# Nanobody contacts with a cupin domain

The target is an (S)-ureidoglycine aminohydrolase cupin domain-containing protein from Actinomycetes.

Target sequence: MSELAAGQGVDASDVALQHTAVEDWQRVTGDPTTASAPLGSLGELEIGLWEMSGGTMRDVEADEFFVVLTGAGVIDFDDPGLPPLQIGPGSVVRLADGMHTTWTITDGPLRKLYLT

Starting nanobody, numbered sequentially along its chain: QVQLQESGGGLVQPGGSLTLSCAASGYTSGIAETGWFRQAPGKENEGVAAITRDGEDITYADSVKGRFTISRDNAKDTVYLRMNSLKPEDTAIYYCASLVRSRRPYSFEYYWGQGTQVTVSS

Predicted structure:
Amino acid sequence: MSELAAGQGVDASDVALQHTAVEDWQRVTGDPTTASAPLGSLGELEIGLWEMSGGTMRDVEADEFFVVLTGAGVIDFDDPGLPPLQIGPGSVVRLADGMHTTWTITDGPLRKLYLT
Amino acid sequence: QVQLQESGGGLVQPGGSLTLSCAASGYTSGIAETGWFRQAPGKENEGVAAITRDGEDITYADSVKGRFTISRDNAKDTVYLRMNSLKPEDTAIYYCASLVRSRRPYSFEYYWGQGTQVTVSS
């Protein structure tokens, strides 16, 4: 999918994404896969899609907002001051650069639109 | 930006021990995994060991299992490779490398140190 030009649109849930297995360091349980693709930029922000299949993976986060489009799961944070965060369609979440997380997708795949 | 500095290399006799250090500075919170790689003369770069930032996932090359131990001290942003029972075939330049979160691309990138020489010889 090429970057969206002004006046173009797409149904974000219908964009085909190519999944690959998570890296060894990311795998916790199951065999989750991820995919991502940029959709475009607005100023300094990149807007794009990310998707994870069922399972549990570690991640290191970019500075971003995201909204969940489909799927459901939980984000656990290495920071003990942050309780686990339950997410599903319509959830809007703020992540800071360098946060260490564990994602468990229970109703997969989970697709998010990110701004970073 | 992440900078990595290796230290602790040197000359050691077969059967001896040596500990390498890899000190990270800069954007260290973005580090997902740090590993040691080595390159012997005329050979390709070889992964030796890797550890996640939380210390929960550790991998070793088969050639070093049981002899080398990777560990980390997050208070110092430093990763260690303790090398025991060294053999002449362990002679190489050892590089540390960290896999670090990037925003563009929305992915991860490697950052490399400059390397430290380990020589195992009588």
């Amino acid at each position: 999918m090429s970057e969206l030009a002004a006046g173009q649109g797409v149904d974000a849930s219908d964009v085909a994404l190519q999944h690959t297995a998570v890296e060894d360091w990311q795998r916790v349980t199951g065999d989750p896969t991820t995919a991502s693709a940029p959709l475009g930029s607005l100023g300094e922000l990149e807007i794009g899609l990310w998707e994870m299949s069922g399972g549990t993976m570690r991640d290191v986060e970019a500075d971003e907002f995201f909204v969940v489009l489909t799927g459901a799961g939980v984000i656990d944070f290495d920071d003990p001051g942050l309780p686990p965060l339950q997410i599903g369609p319509g959830s809007v979440v703020r992540l800071a650069d360098g946060m260490h997380t564990t994602w468990t997708i229970t109703d997969g795949p989970l697709r998010k639109l990110y701004l970073t | 930006q992440v900078q990595l500095q290796e230290s602790g290399g040197g000359l050691v006799q077969p059967g001896g021990s040596l500990t390498l250090s890899c000190a990270a500075s800069g954007y260290t919170s973005g580090i997902a995994e740090t590993g040691w790689f080595r390159q012997a003369p005329g050979k390709e770069n070889e992964g030796v060991a890797a550890i996640t930032r939380d210390g929960e996932d550790i991998t070793y090359a088969d050639s070093v299992k049981g002899r080398f131990t990777i560990s980390r001290d997050n208070a110092k942003d430093t990763v260690y490779l303790r090398m025991n029972s060294l053999k002449p075939e362990d002679t190489a330049i050892y590089y540390c490398a960290s896999l670090v979160r990037s925003r563009r691309p929305y992915s991860f990138e490697y950052y490399w140190g400059q390397g430290t020489q380990v020589t195992v010889s009588s």

Every structure and every effect on binding described here is a computational prediction, not a measurement.

## Around the target's Arg58 and Trp25

Q: The starting nanobody is our template, the best design so far, on which each candidate is built. Its Glu56, in CDR2, only grazes the target's Arg58. What does the replacement Glu56Asp do?

A: Predicted binding stays about the same, and the template is kept. Asp56 also just brushes Arg58, so shortening the acid seems to matter little in this setting.

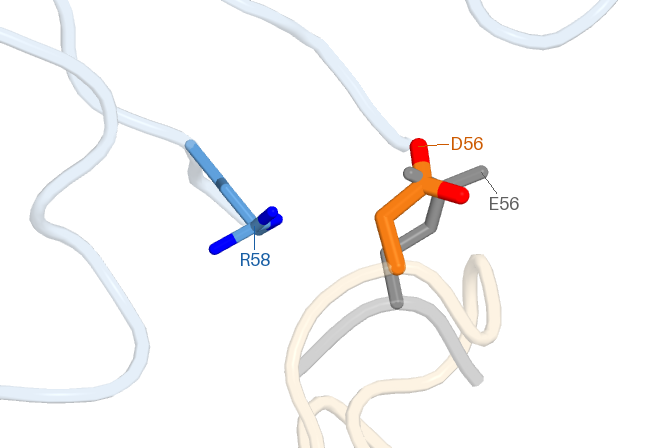
Glu56Asp beside the target's Arg58, with the old side chain in gray, the new one in orange and the target in blue. Throughout, dashed lines are the polar contacts of just the one model drawn; the text follows the consensus of the predictions, so the two can differ.

Q: Glu33, in CDR1, makes only glancing contact with the target's Trp25. What follows from Glu33Tyr?

A: There is no real change in predicted binding, so Glu33 stays. The tyrosine does lie against Trp25, but an added aromatic contact need not bring a net gain.

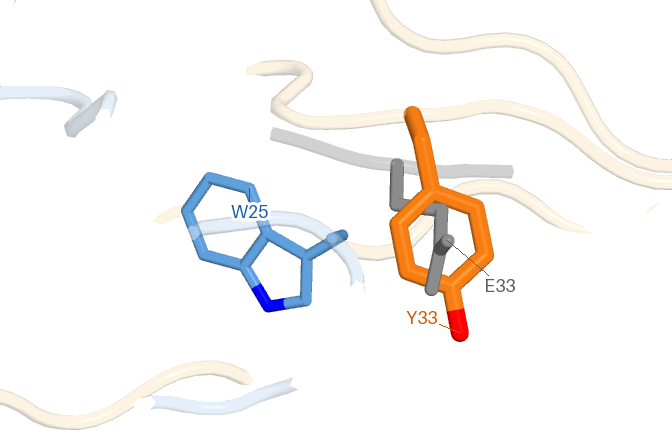
Glu33Tyr next to the target's Trp25.

Q: The binder's Tyr27 rests against the target's Asp97 and hydrogen-bonds to it and to the Gly98 backbone. Glu33 skims the target's Trp25, while Phe108, in CDR3, leans on Trp25 and Val60. How does Tyr27Arg/Glu33Leu/Phe108Thr fare?

A: It is predicted to impair binding severely and is dropped. The candidate cannot be placed reliably on the target, leaving no new contacts to read. Lost aromatic packing may contribute, but no single replacement can be blamed.

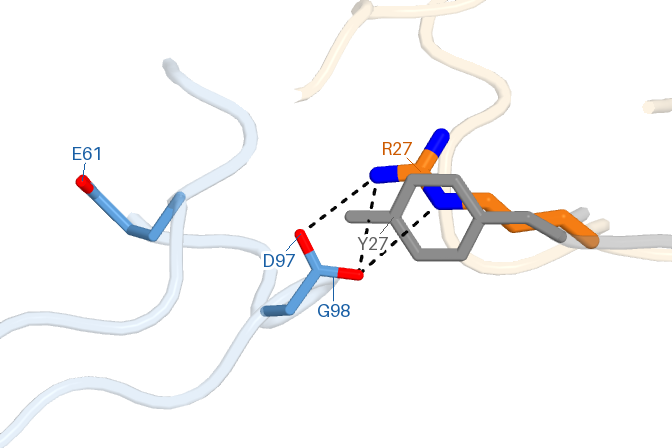
Tyr27Arg with the target's Glu61, Asp97 and Gly98.

Q: Ala32, in CDR1, sits against the target's Trp25. What happens when Ala32Ser adds a hydroxyl?

A: This is predicted to destabilize the complex greatly, and alanine stays. No trustworthy binding arrangement emerges. A plausible reading is that the spot beside the indole ring is snug and nonpolar, with neither room nor a partner for a hydroxyl.

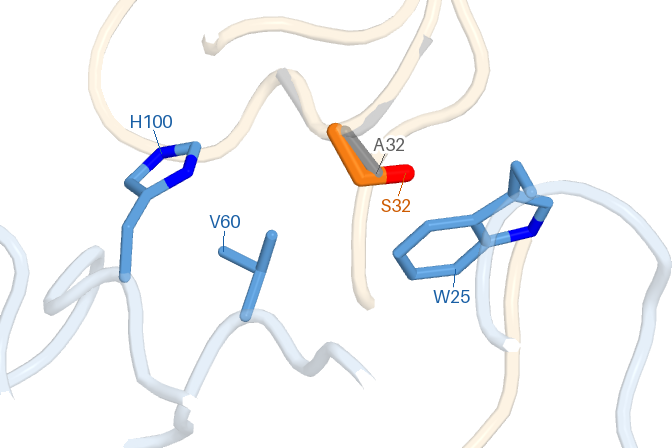
Ala32Ser, laid onto the template's pose, with the target's Trp25, Val60 and His100.

## CDR3 and its neighbors

Q: Arg101, in CDR3, forms a salt bridge with the target's Asp59, hydrogen-bonds to the Val60 backbone and lies along Val60, Glu61 and Ala62. The binder's Glu56 hardly reaches the target's Arg58. What about Glu56Asp/Arg101Pro?

A: The pair is predicted to diminish binding sharply and is discarded. Its position on the target is uncertain. Since Glu56Asp alone is neutral, suspicion falls on proline, which cannot supply arginine's charge or reach and may distort the loop.

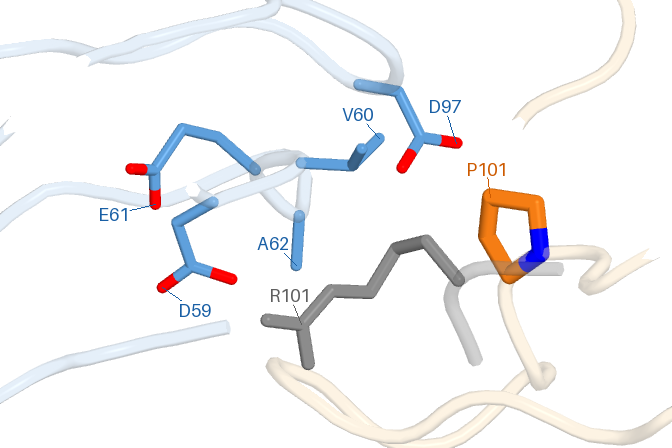
Arg101Pro, superimposed on the template's pose, with the target's Asp59, Val60, Glu61, Ala62 and Asp97.

Q: The binder's Thr52 and Leu99 both touch the target's Trp25, and its Arg104 hydrogen-bonds to the target's backbone at Glu44 and Thr116. Where does Thr52Ile/Leu99Tyr/Arg104Tyr lead?

A: Predicted binding is about level, and the template stands. Ile52 contacts the target's Trp25 and Arg58, while Tyr99 trades Trp25 for packing and a hydrogen bond with the target's Glu23. Tyr104 keeps the backbone bonds and also meets the target's Glu46. However, the binder's Asp54 loses its salt bridge to Arg58, so gains and losses may cancel.

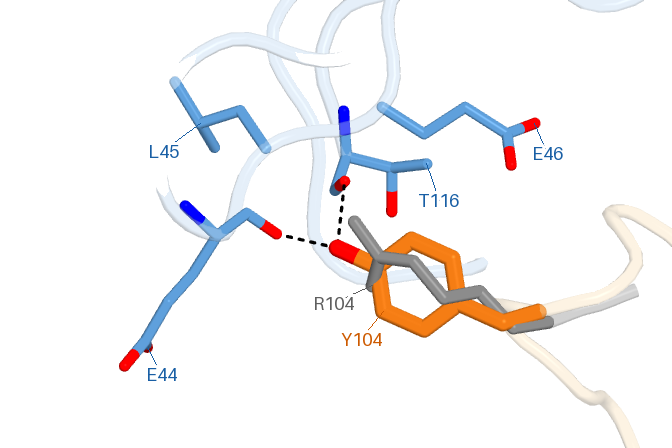
Arg104Tyr among the target's Glu44, Leu45, Glu46 and Thr116.

Q: In CDR3, Arg103 hydrogen-bonds to the target's Thr116. Tyr106 nestles against the target's Trp50, Glu64, Tyr114 and Thr116, with hydrogen bonds to Glu64 and Lys112. What is the effect of Arg103Trp/Tyr106Trp?

A: It is predicted to impair binding greatly, and neither replacement is kept. The model settles on no dependable complex. The bulky indoles may not fit, or the positive charge may be missed near an acidic surface; this candidate cannot separate the two ideas.

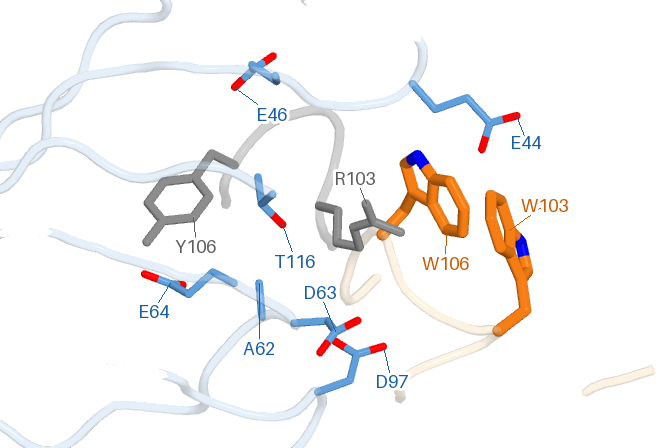
Arg103Trp/Tyr106Trp, laid onto the template's pose, with the target's Glu44, Glu46, Ala62, Asp63, Glu64, Asp97 and Thr116.

Q: Ile31, in CDR1, hydrogen-bonds through its own backbone to the target's His100, and Arg103 bonds to the target's Thr116. How does Ile31His/Arg103Lys compare with the template?

A: Predicted to destabilize the complex severely, it is set aside. Its docking is too uncertain to interpret. Histidine might shift the CDR1 backbone, or lysine, despite its charge, might lack arginine's hydrogen-bonding geometry.

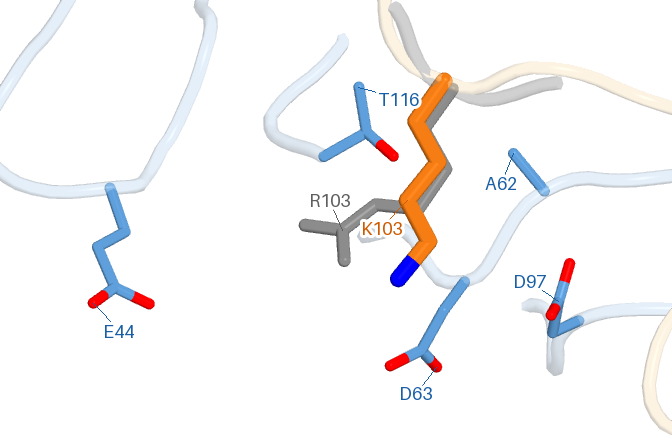
Arg103Lys with the target's Glu44, Ala62, Asp63, Asp97 and Thr116.

## CDR2 and the target's His100, Asp78 and Arg58

Q: Arg53, in CDR2, lies against the target's His100 and hydrogen-bonds to it. What does Arg53Tyr bring?

A: It is predicted to improve binding, and this candidate becomes the template. Tyr53 stays against His100 without the hydrogen bond. A neutral aromatic ring may suit the imidazole better than a flexible, charged chain does.

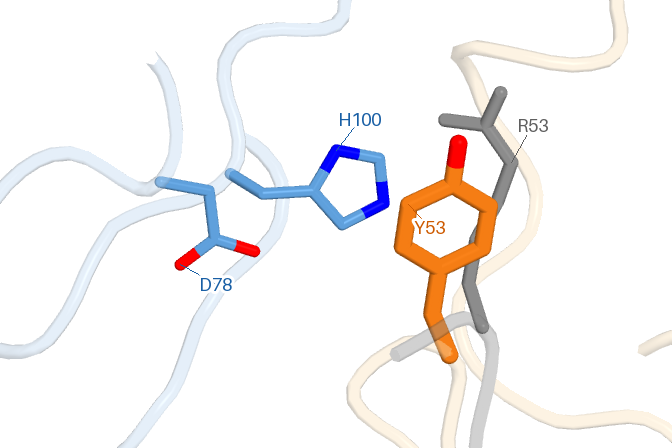
Arg53Tyr beside the target's Asp78 and His100.

Q: The binder's Asp54 forms a salt bridge with the target's Arg58, and in the starting model it also lies near the target's Asp78. Glu56 is at the fringe of Arg58. What comes of Asp54Asn/Glu56Asp?

A: Together they are predicted to boost binding, and both join Tyr53 in the template. Asn54 hydrogen-bonds to Asp78, and Asp56 takes over the bridge to Arg58. Elsewhere, Tyr106 gains a hydrogen bond to the target's Lys112, and Thr52 leaves the target's Trp25. The likely benefit is relief of repulsion between acids while Arg58 keeps a partner, which would fit Glu56Asp doing little alone.

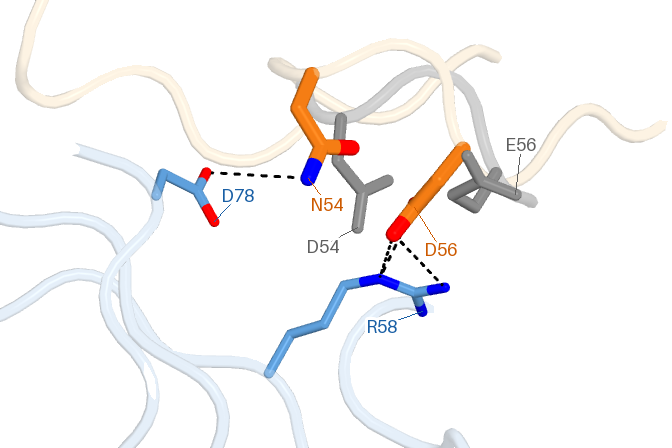
Asp54Asn/Glu56Asp with the target's Arg58 and Asp78.

Q: With Asn54 now hydrogen-bonded to the target's Asp78, what does Asn54Tyr do?

A: The replacement is predicted to diminish binding, so asparagine remains. Tyr54 rests on the target's Asp78 and His100 without that bond, and the binder's Thr52 loses contact with Arg58. A compact amide appears to suit the carboxylate better than a large ring.

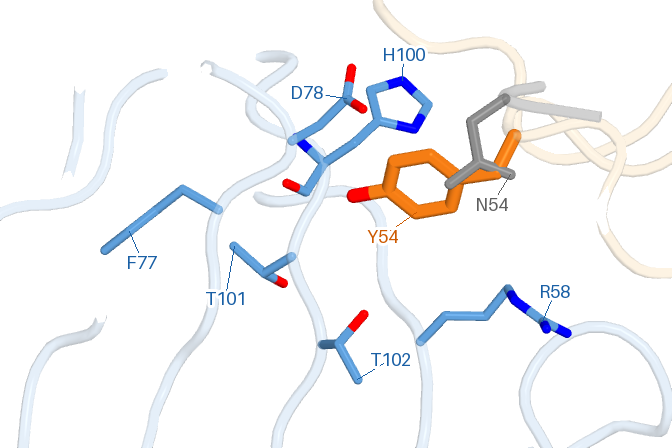
Asn54Tyr amid the target's Arg58, Phe77, Asp78, His100, Thr101 and Thr102.

## Across the binding loops

Q: Tyr27 touches and hydrogen-bonds to the target's Asp97, and Phe108 spans the target's Trp25 and Val60. What should we expect from Tyr27Arg/Phe108Ile?

A: This candidate is predicted to impair binding heavily and goes no further. Arg27 forms a salt bridge with Asp97, and Arg101 gains one with the target's Asp59, but Ile108 reaches only Trp25. The binder's Pro105 also parts from the target's Glu46, and Tyr106 loses its bond to Lys112. Removing the phenyl ring may unsettle CDR3, though that replacement is not tested alone.

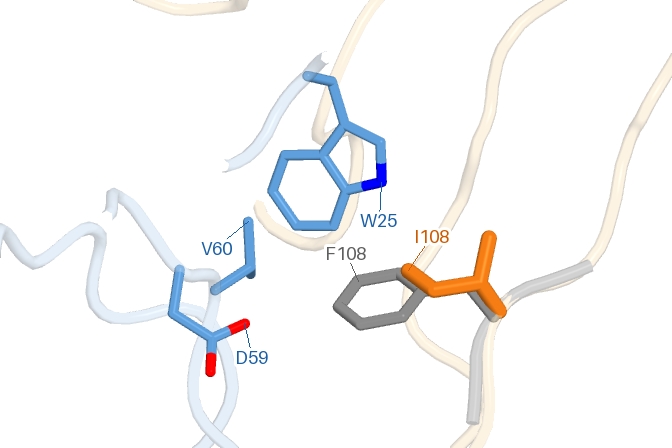
Phe108Ile with the target's Trp25, Asp59 and Val60.

Q: Ala32 still abuts the target's Trp25. How does the larger, nonpolar side chain of Ala32Val fare?

A: Valine is predicted to destabilize the complex greatly, and Ala32 is retained. No credible placement is found. Since polar serine and nonpolar valine both do so poorly, the simplest inference is lack of space.

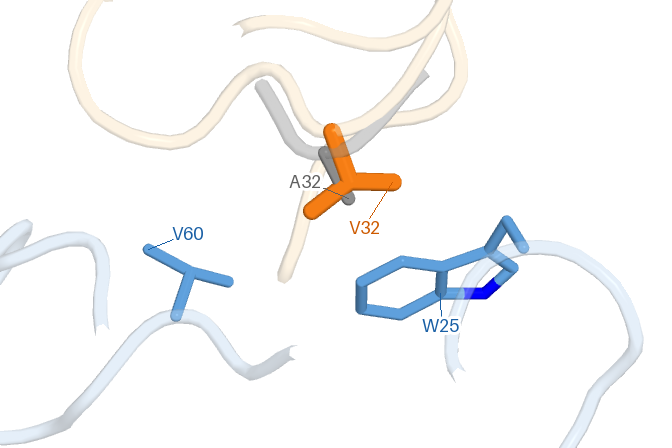
Ala32Val near the target's Trp25 and Val60.

Q: Leu99 contacts the target's Trp25. In this template, Tyr106 lies against the target's Ser36, Trp50 and Tyr114 and hydrogen-bonds to Lys112. What results from Leu99Ile/Tyr106Ala?

A: Binding is predicted to be much the same, and the template is unchanged. Ile99 still meets Trp25, but Ala106 has no lasting contact. The binder's Pro105 leaves the target's Glu46 and Thr116, while Asn54 settles against Asp78. The contacts do not explain why so much loss is tolerated.

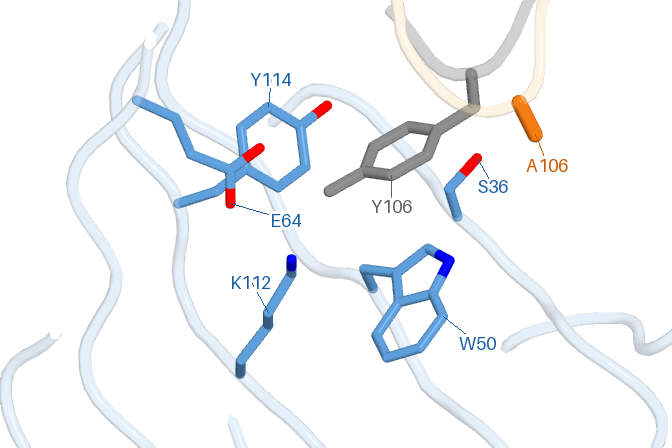
Tyr106Ala with the target's Ser36, Trp50, Glu64, Lys112 and Tyr114.

Q: Back in CDR2, Asp56 holds the salt bridge to the target's Arg58. What about Asp56Tyr?

A: It is predicted to diminish binding, so Asp56 stays. Tyr56 finds no consistent partner. The binder's Asp57 bridges to Arg58 instead, and Thr52 loses its contact with that arginine. The neighboring acid seems an incomplete substitute.

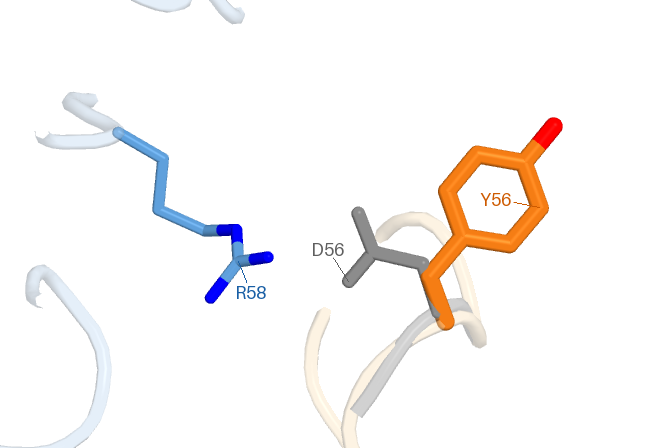
Asp56Tyr and the target's Arg58.

Q: In CDR1, Tyr27 leans on and hydrogen-bonds to the target's Asp97, while Glu33 now rests against the target's Trp25. How does Tyr27His/Glu33Trp turn out?

A: Predicted binding hardly moves, and neither replacement is adopted. His27 preserves the hydrogen bond without the packing, and Trp33 maintains contact with Trp25. Both positions appear to accept some variety.

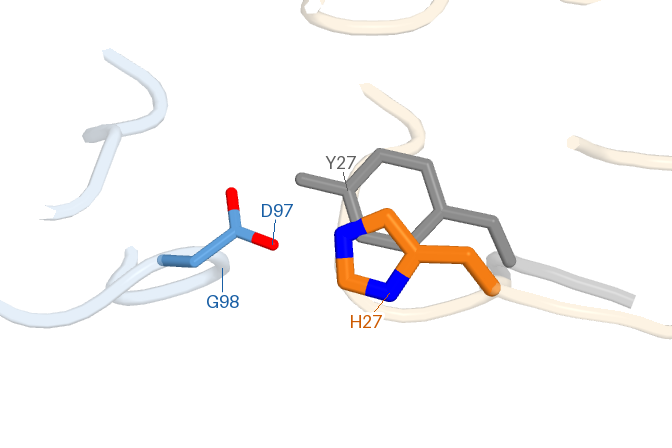
Tyr27His beside the target's Asp97 and Gly98.

Q: Tyr53 sits against the target's His100. What happens when Tyr53Phe removes its hydroxyl?

A: The complex is predicted to be about as stable as before, and Tyr53 is kept. Phe53 makes the same contact, suggesting that the ring is the useful part.

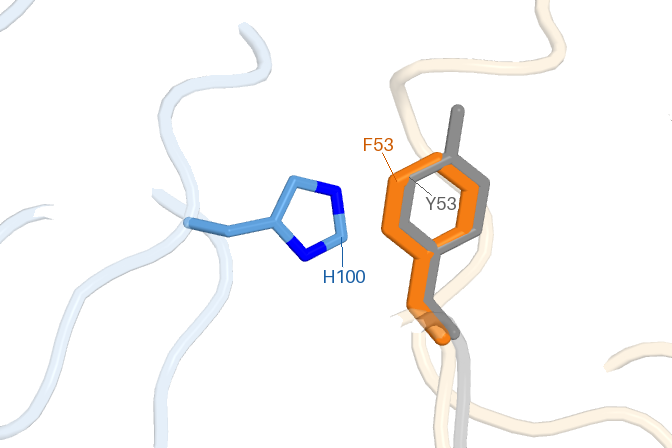
Tyr53Phe next to the target's His100.

Q: Tyr27 has its packing and hydrogen bond with the target's Asp97, Leu99 touches the target's Trp25, and Ser102, in CDR3, makes no persistent target contact. What does Tyr27Arg/Leu99Ile/Ser102Gly do?

A: It is predicted to stabilize the complex and becomes the template. Arg27 forms a salt bridge with Asp97, Ile99 stays on Trp25, and Gly102 has no steady partner. Arg101 gains a salt bridge to the target's Asp59 and Tyr106 a hydrogen bond to its Glu64, while Phe108 loses touch with Val60. Charge pairing may help, and glycine may let CDR3 settle more comfortably, but the credit cannot be divided. The earlier Arg27 candidates both replace Phe108, which points to that position as their likely problem.

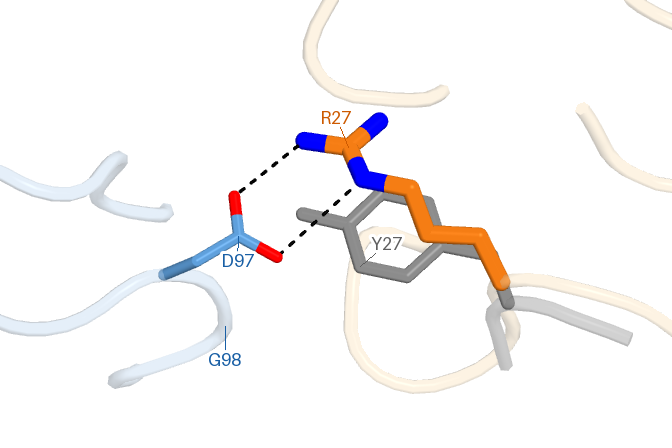
Tyr27Arg with the target's Asp97 and Gly98.

## The interface as a whole

The best design overall carries Tyr27Arg/Arg53Tyr/Asp54Asn/Glu56Asp/Leu99Ile/Ser102Gly. Together these are predicted to improve binding greatly over the starting nanobody, and the interface is modelled with confidence.

Final sequence: QVQLQESGGGLVQPGGSLTLSCAASGRTSGIAETGWFRQAPGKENEGVAAITYNGDDITYADSVKGRFTISRDNAKDTVYLRMNSLKPEDTAIYYCASIVRGRRPYSFEYYWGQGTQVTVSS

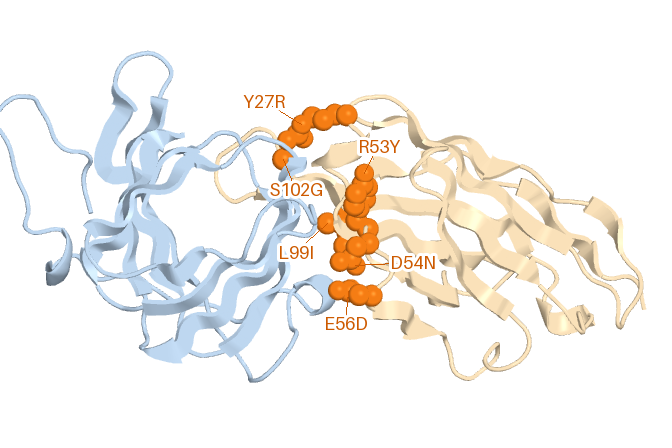
The whole final complex, with the target in pale blue, the binder in pale orange and side chains that differ from the start as orange spheres.

Around the target's Trp25, the predictions favor a tiny alanine at binder position 32, an aliphatic residue at 99 and, probably, phenylalanine at 108. Larger rings at 33 bring no evident gain. The target's His100 takes backbone hydrogen bonds from binder residues 29 and 31, and is better served by an aromatic ring at 53 than by arginine.

At the charged sites, the predictions favor complementary partners: a neutral amide at binder position 54 for the target's Asp78, aspartate at 56 for Arg58, and arginine at 101 for Asp59. Arginine at 27 pairs with the target's Asp97, though its benefit appears only in combination. The binder's Tyr106 makes broad contact, yet alanine is tolerated there alongside Ile99.

The predictions argue against enlarging the binder's Ala32, putting proline at 101, or placing tyrosine at 54 or 56. Less directly, since the evidence comes from combined replacements, they also discourage shrinking Phe108 or replacing Arg103.